Tuning a minibinder against a Burkholderia acyl carrier protein

The target, an acyl carrier protein from Burkholderia: MTDTRAGEGMELAAILARVRDALVEFNDDADLAELGNEDSLSDTLESFTHFAFLMSLEEKFNLTIPDHEFTFSKMGTLAAIARVLSRYAKSGPDA

The starting binder, 87 residues long: SDLEKIVDVLIEIASNVDKKYYDEAIALRQKIEAAGEVSIDIIKELLKYIKNFLKFLEENKEDPRYIRVVRKLVSFVESLIELAESQ

Modelled complex:
Amino acid sequence: MTDTRAGEGMELAAILARVRDALVEFNDDADLAELGNEDSLSDTLESFTHFAFLMSLEEKFNLTIPDHEFTFSKMGTLAAIARVLSRYAKSGPDA
Amino acid sequence: SDLEKIVDVLIEIASNVDKKYYDEAIALRQKIEAAGEVSIDIIKELLKYIKNFLKFLEENKEDPRYIRVVRKLVSFVESLIELAESQ
Repeated sequence: MTDTRAGEGMELAAILARVRDALVEFNDDADLAELGNEDSLSDTLESFTHFAFLMSLEEKFNLTIPDHEFTFSKMGTLAAIARVLSRYAKSGPDA
Repeated sequence: SDLEKIVDVLIEIASNVDKKYYDEAIALRQKIEAAGEVSIDIIKELLKYIKNFLKFLEENKEDPRYIRVVRKLVSFVESLIELAESQ
């Protein structure tokens, strides 16, 4: 209904919630319920799972993350992932 | 480093698929660690490894999830080489 003019605003919290839901769905593990938004995913996920999860987010959000941001260090927490996605999760043509 | 973690992804996949590619990924991991500062020659060596591994995975019809990840890694490492050459 309402268009987001600058591709920013209150969607970060919604994006974060979607990222958390996606992680739970991707890696069905009860320990994820206690994962904080700023906790290191490298301490929870093996490198393949972490990388594959990031790839799954491109599909779920129907976007392409630039290679220079598609890194373990820049997408190492749920909060960091949400911030990266918020920069690129603009509606395609409407951005 | 992010490059070391990329090779860790390759090691994990290869460990489930083929001993030769696993041993080669381990050797690359150690070379990257030892280099301290990663040269473009090492990155090109990594790209050659990943492309050969991708071909192997496709020819053997390995798990599509592995194939998708390795294909993404080819694209990523190609981008690193392009950036390094543009200075």

The site centers on the target's F48, F51 and M55, a hydrophobic patch on a helix. Nearby are its loop residues F70, T71, F72 and S73, and the acidic E46, E58 and D67. The binder meets this surface with helices 1 and 4.

All structures and binding effects here come from computer prediction, not laboratory tests. Each trial swaps two binder residues in the parent sequence, the best design so far, so neither swap can be judged alone.

Trial 1 is E12→L/F76→Y. The binder's E12 lies against target F48, close to the like charge of target E46, while its F76 rests on target D67 and T71. Judged against the parent sequence, the pair greatly diminishes predicted binding. No reliable pose emerges. Removing a charge repulsion looks attractive, but the glutamate may have other uses, or tyrosine's hydroxyl may not fit.

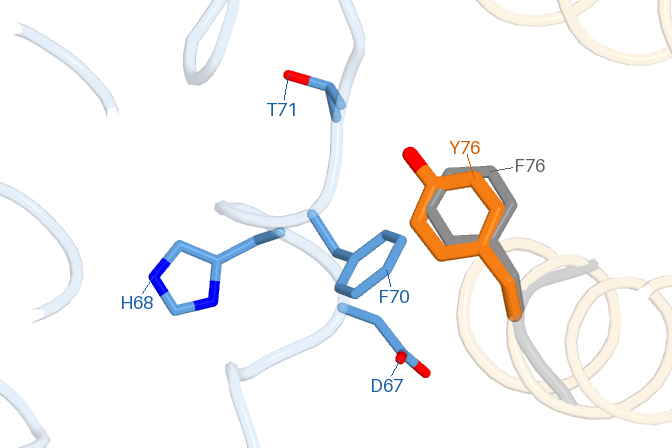
F76→Y overlaid on the parent pose near target D67, F70 and T71, with the old side chain gray, the new one orange and target residues blue. Dashes in these pictures mark polar contacts in a single prediction; the text counts only contacts that most of the models share.

Trial 2 is R68→Q/V69→S. On the binder, R68 grazes target M55, and V69 nestles against target F48, F51 and M55. The short version: likely worse binding. The model cannot place this variant with confidence. Serine is small and polar, and probably covers the hydrophobic patch poorly.

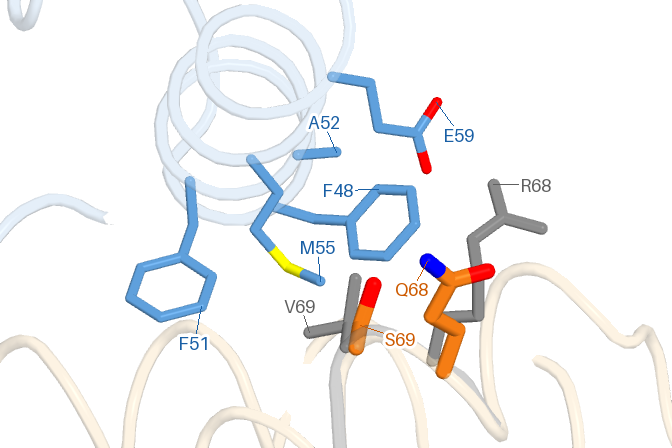
R68→Q/V69→S overlaid on the parent pose near target F48, F51 and M55.

Trial 3, R65→A/R68→Y, replaces two binder arginines, one with no steady contact and one just brushing target M55. The bottom line is poorer predicted binding, with no dependable pose. Such thin contacts don't explain it, though losing two positive charges could matter against an acidic target.

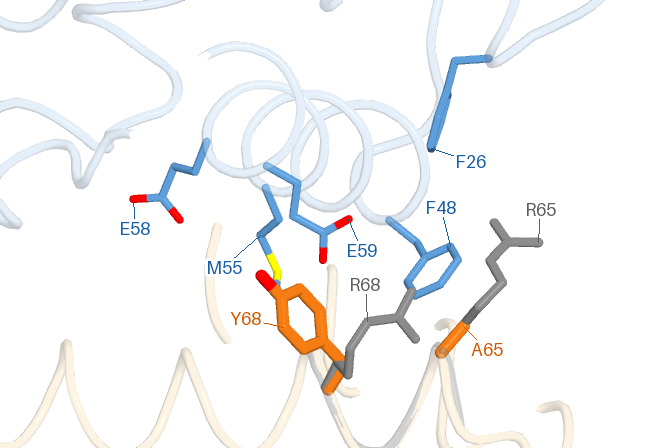
R65→A/R68→Y overlaid on the parent pose near target F48, M55, E58 and E59.

In trial 4 the binder is changed by S75→K/S79→E. Both serines face target D67, the first only skimming it and the second hydrogen bonding to it. What follows for predicted binding is impairment, and the pose is uncertain. Glutamate may trade a hydrogen bond for repulsion that the new lysine cannot offset.

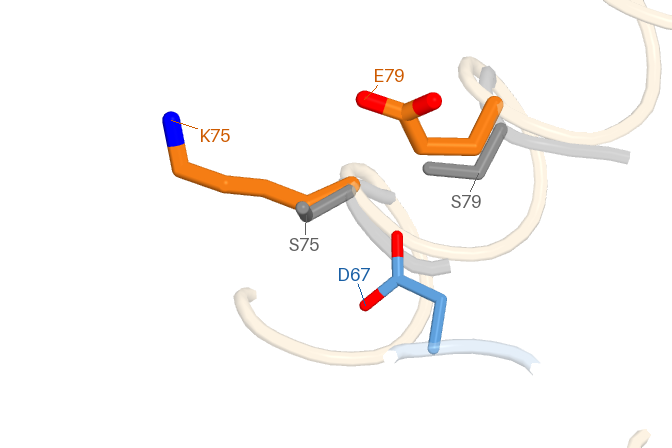
S75→K/S79→E beside target D67.

Trial 5 is D2→L/V9→L. The binder's D2 hydrogen bonds to the side chain and backbone of target S73, and its V9 sits on target S47 and F48. In this binder, the pair sharply reduces predicted binding, leaving no trustworthy pose. Leucine's side chain cannot make aspartate's hydrogen bonds, and it may be too large for position 9.

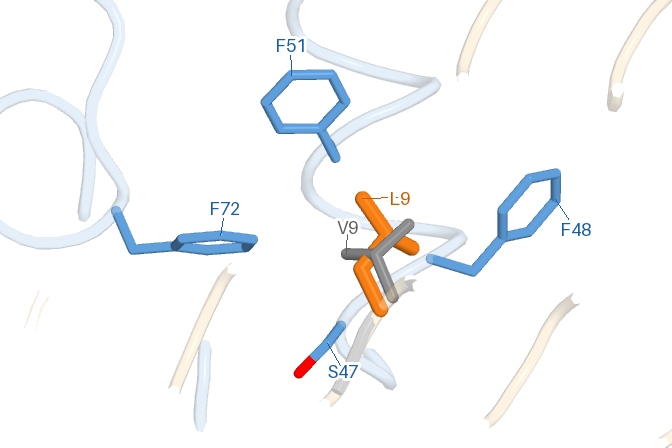
V9→L overlaid on the parent pose near target S47, F48, F51 and F72.

Trial 6, R68→Y/V69→L, returns to the binder arginine at the edge of target M55 and the valine on the hydrophobic patch. Against the parent sequence, it confers diminished binding in the model. The placement is unresolved. With both serine and leucine faring badly, position 69 may need valine's shape, but both trials also remove R68.

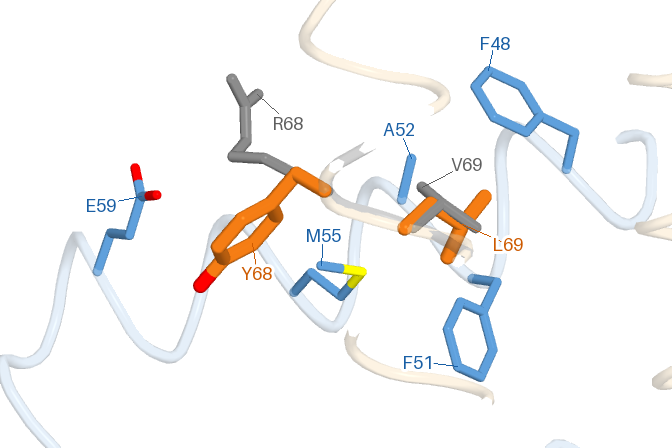
R68→Y/V69→L overlaid on the parent pose near target F48, F51 and M55.

Trial 7 is S79→T/A84→K. The binder's S79 hydrogen bonds to target D67, and its A84 has no steady contact. In short, binding is likely better, and this becomes the parent sequence. T79 keeps the hydrogen bond and also packs against that aspartate, plausibly through its extra methyl group. K84 makes no steady contact, though its charge could help from a distance.

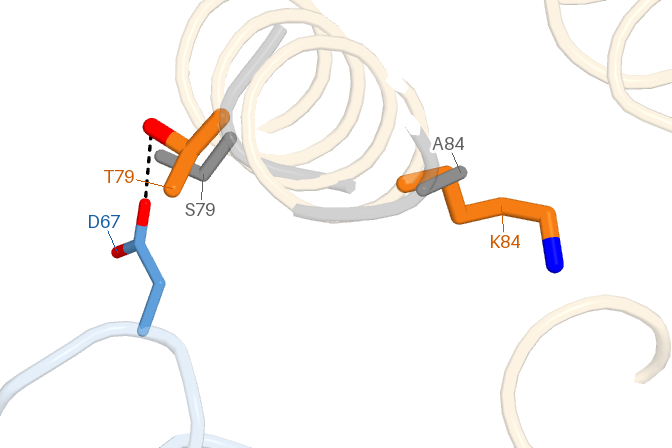
S79→T/A84→K with target D67.

Trial 8 is D2→R/F76→I. In the new parent, binder D2 touches target T71 as well as bonding to target S73, and binder F76 lies on target D67 and T71. The bottom line is much poorer predicted binding, with no settled pose. As in trial 5, losing the aspartate's hydrogen bonds is a likely cause, although isoleucine may contribute.

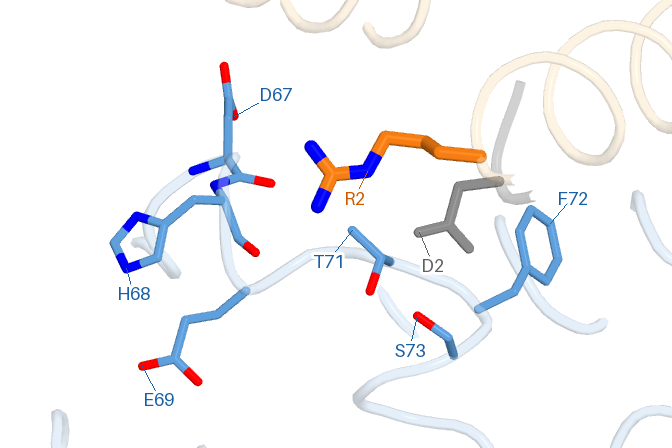
D2→R overlaid on the parent pose near target T71, F72 and S73.

Trial 9 changes the binder by V9→E/R65→W. Its V9 packs against target S47, F48 and F72, while its R65 lightly touches target F26, F48 and A52. Severe impairment of binding is predicted to follow, and no convincing pose appears. Burying a charge among phenylalanines is probably costly. Taken with the leucine trial, this suggests position 9 prefers something both small and nonpolar.

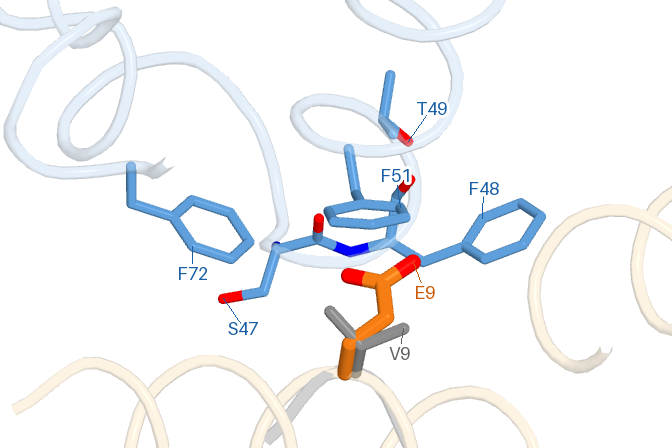
V9→E overlaid on the parent pose near target S47, F48, F51 and F72.

Trial 10, V7→A/S15→A, alters two residues in binder helix 1 that have no steady hold on the target. The pair boosts predicted binding and is carried into the parent sequence. Neither alanine gains a steady contact, so the interface offers no explanation. Alanine favors helices more than valine or serine does, and may stabilize this one.

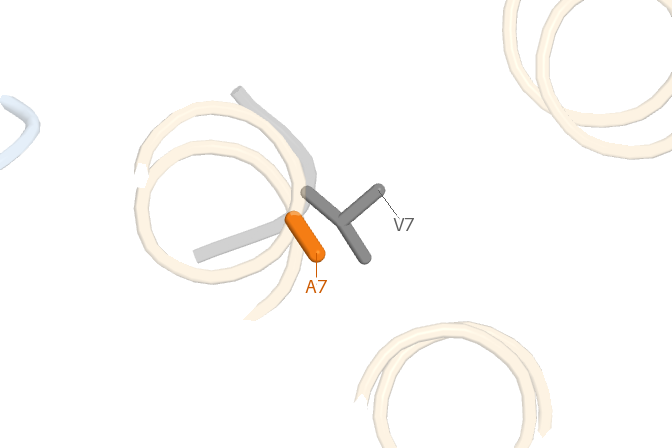
V7→A, with no target residue close enough to draw.

Trial 11 is R68→Q/L73→R. The binder's R68 brushes target M55, and its L73 leans on target F51. Compared with the parent sequence, predicted binding is greatly diminished. The model finds no firm pose. Arginine puts a charge where leucine covered an aromatic ring, which seems the larger disruption.

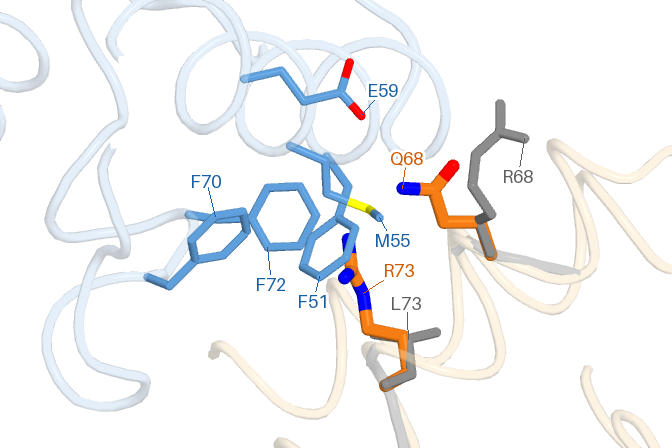
R68→Q/L73→R overlaid on the parent pose near target F51, M55 and F70.

Trial 12 is I6→L/K72→M. The binder's I6 just reaches target F72. Its K72 lies across target F51, M55 and F70 and forms a salt bridge with target E58. The short version: likely much worse binding, with the pose in doubt. Methionine can mimic lysine's greasy stem but not its charged tip, so the salt bridge may be the important loss.

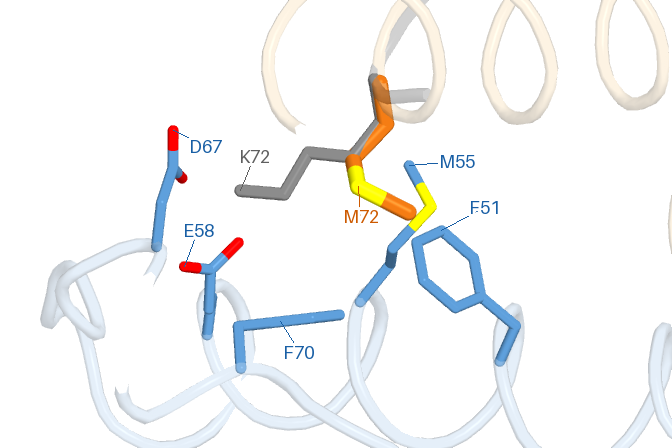
K72→M overlaid on the parent pose near target F51, M55, E58 and F70.

Trial 13 is E12→G/Y66→F. Both binder residues pack against target F48, and E12 now also hydrogen bonds to that residue's backbone, despite the nearby target E46. The bottom line is far poorer predicted binding. F66 keeps its contact, but G12 has no steady one, and binder T79 loses its hold on target D67. Like leucine earlier, glycine lacks a side chain that can hydrogen bond, and it may also loosen the helix.

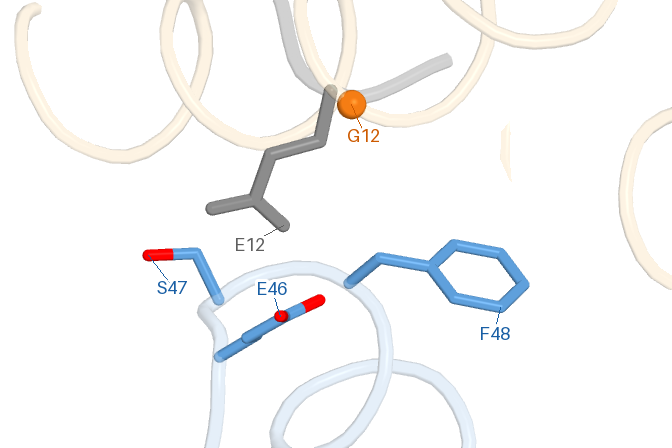
E12→G beside target E46, S47 and F48.

Trial 14 brings in L73→K/S75→A, replacing the binder leucine on target F51 and the serine that skims target D67. What follows is a large predicted impairment of binding, without a reliable pose. As with arginine, a charge beside the phenylalanine is the likelier culprit.

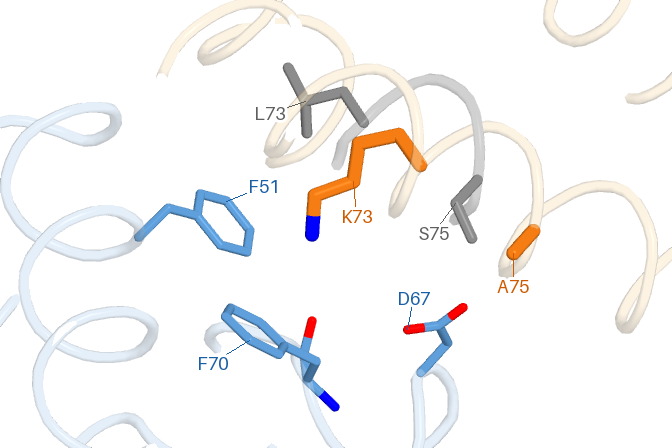
L73→K/S75→A near target F51, D67 and F70.

Trial 15 is D8→H/K72→Y. Binder D8 grazes target S47, while binder K72 spans target F51, M55 and F70 and pairs with target E58. These swaps strongly reduce predicted binding, and the placement is unclear. Tyrosine, like methionine, offers hydrophobic surface but cannot make the salt bridge, pointing again to the charge.

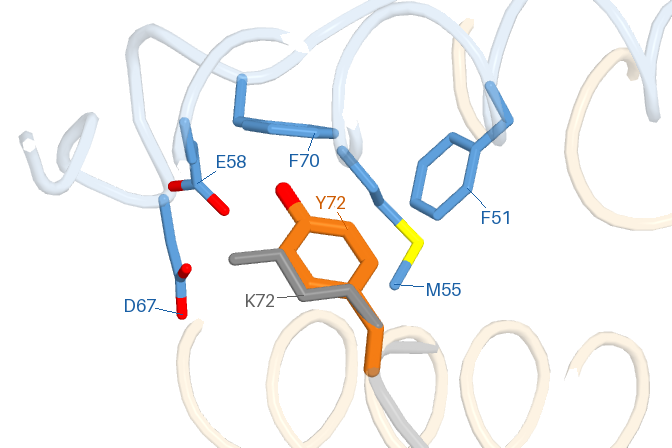
K72→Y overlaid on the parent pose near target F51, M55, E58 and F70.

Trial 16 is K5→F/L73→K. The binder's K5 hydrogen bonds to target S42 and lies on target F72, and its L73 covers target F51. Judged against the parent sequence, predicted binding falls steeply.

Plenty of new contacts form. Binder F5 touches target S47, H50, F51 and F72, and binder K73 stays on target F51 while bonding to the backbone of target F70. Binder V9 reaches target F51, and binder R68 engages target M55 and E58. But binder K72 leaves target F51 and M55, and binder T79 loses its hydrogen bond to target D67. The interface seems to shift into a poorer arrangement.

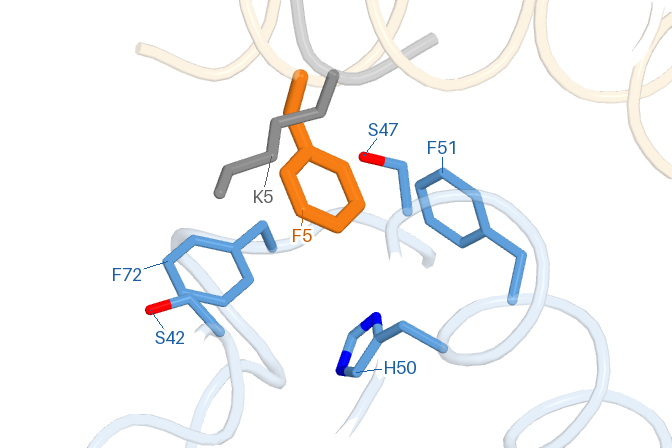
K5→F near target S42, S47, H50, F51 and F72.

Trial 17 is N16→E/F76→V. Binder N16 has no steady contact, and binder F76 rests on target D67 and T71. In short, binding is likely much better, and both swaps are kept. E16 has no steady contact either, but V76 now packs against target F70. Binder D2 gains packing on target S73, and binder T79 on target H68. A smaller side chain may let the helices seat more snugly. The similar isoleucine fared badly in trial 8, but it came with the loss of D2.

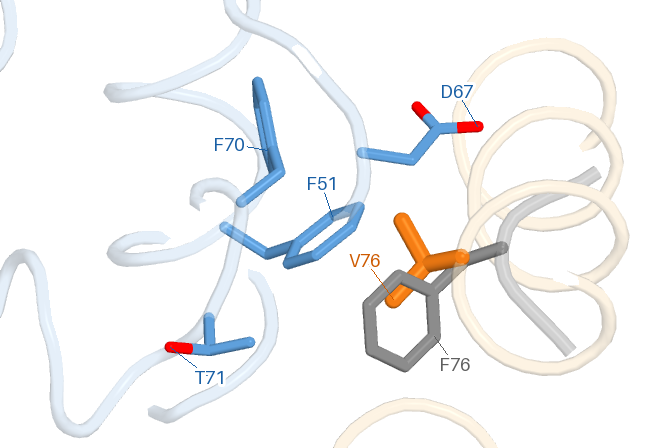
F76→V near target F51, D67, F70 and T71.

That variant is the best design overall. It carries V7→A/S15→A/N16→E/F76→V/S79→T/A84→K, has a confidently modelled interface, and is predicted to bind far better than the start.

Its sequence: SDLEKIADVLIEIAAEVDKKYYDEAIALRQKIEAAGEVSIDIIKELLKYIKNFLKFLEENKEDPRYIRVVRKLVSVVETLIELKESQ

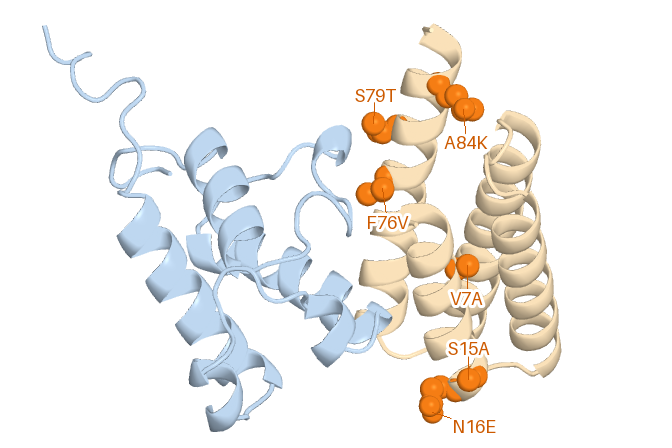
The final complex, with the target pale blue, the binder pale orange and side chains that differ from the start shown as orange spheres.

For this target, the predictions favor a core of modest hydrophobic side chains. The binder's V9, V69 and L73, flanked by I13 and Y66, cover the surface around target F48 and F51, and its V76 meets target F70. Binder K72 appears to need both its long stem and its charge, which pairs with target E58 and D67 in the best design.

At the rim, the predictions favor hydrogen bonding from binder D2 to target S73 and from binder E12 to the backbone of target S47 and F48. Small hydroxyl residues suit binder positions 75 and 79, where serine bonds to target D67 and threonine packs against target D67 and H68. Every variant that removes binder R68 also does worse, despite its light contact.

With the caution that all swaps came in pairs, the predictions argue against charges at binder positions 9 and 73, extra bulk at 9 and 69, an acid facing target D67, and hydrophobic replacements for the polar residues at binder positions 2, 5, 12 and 72.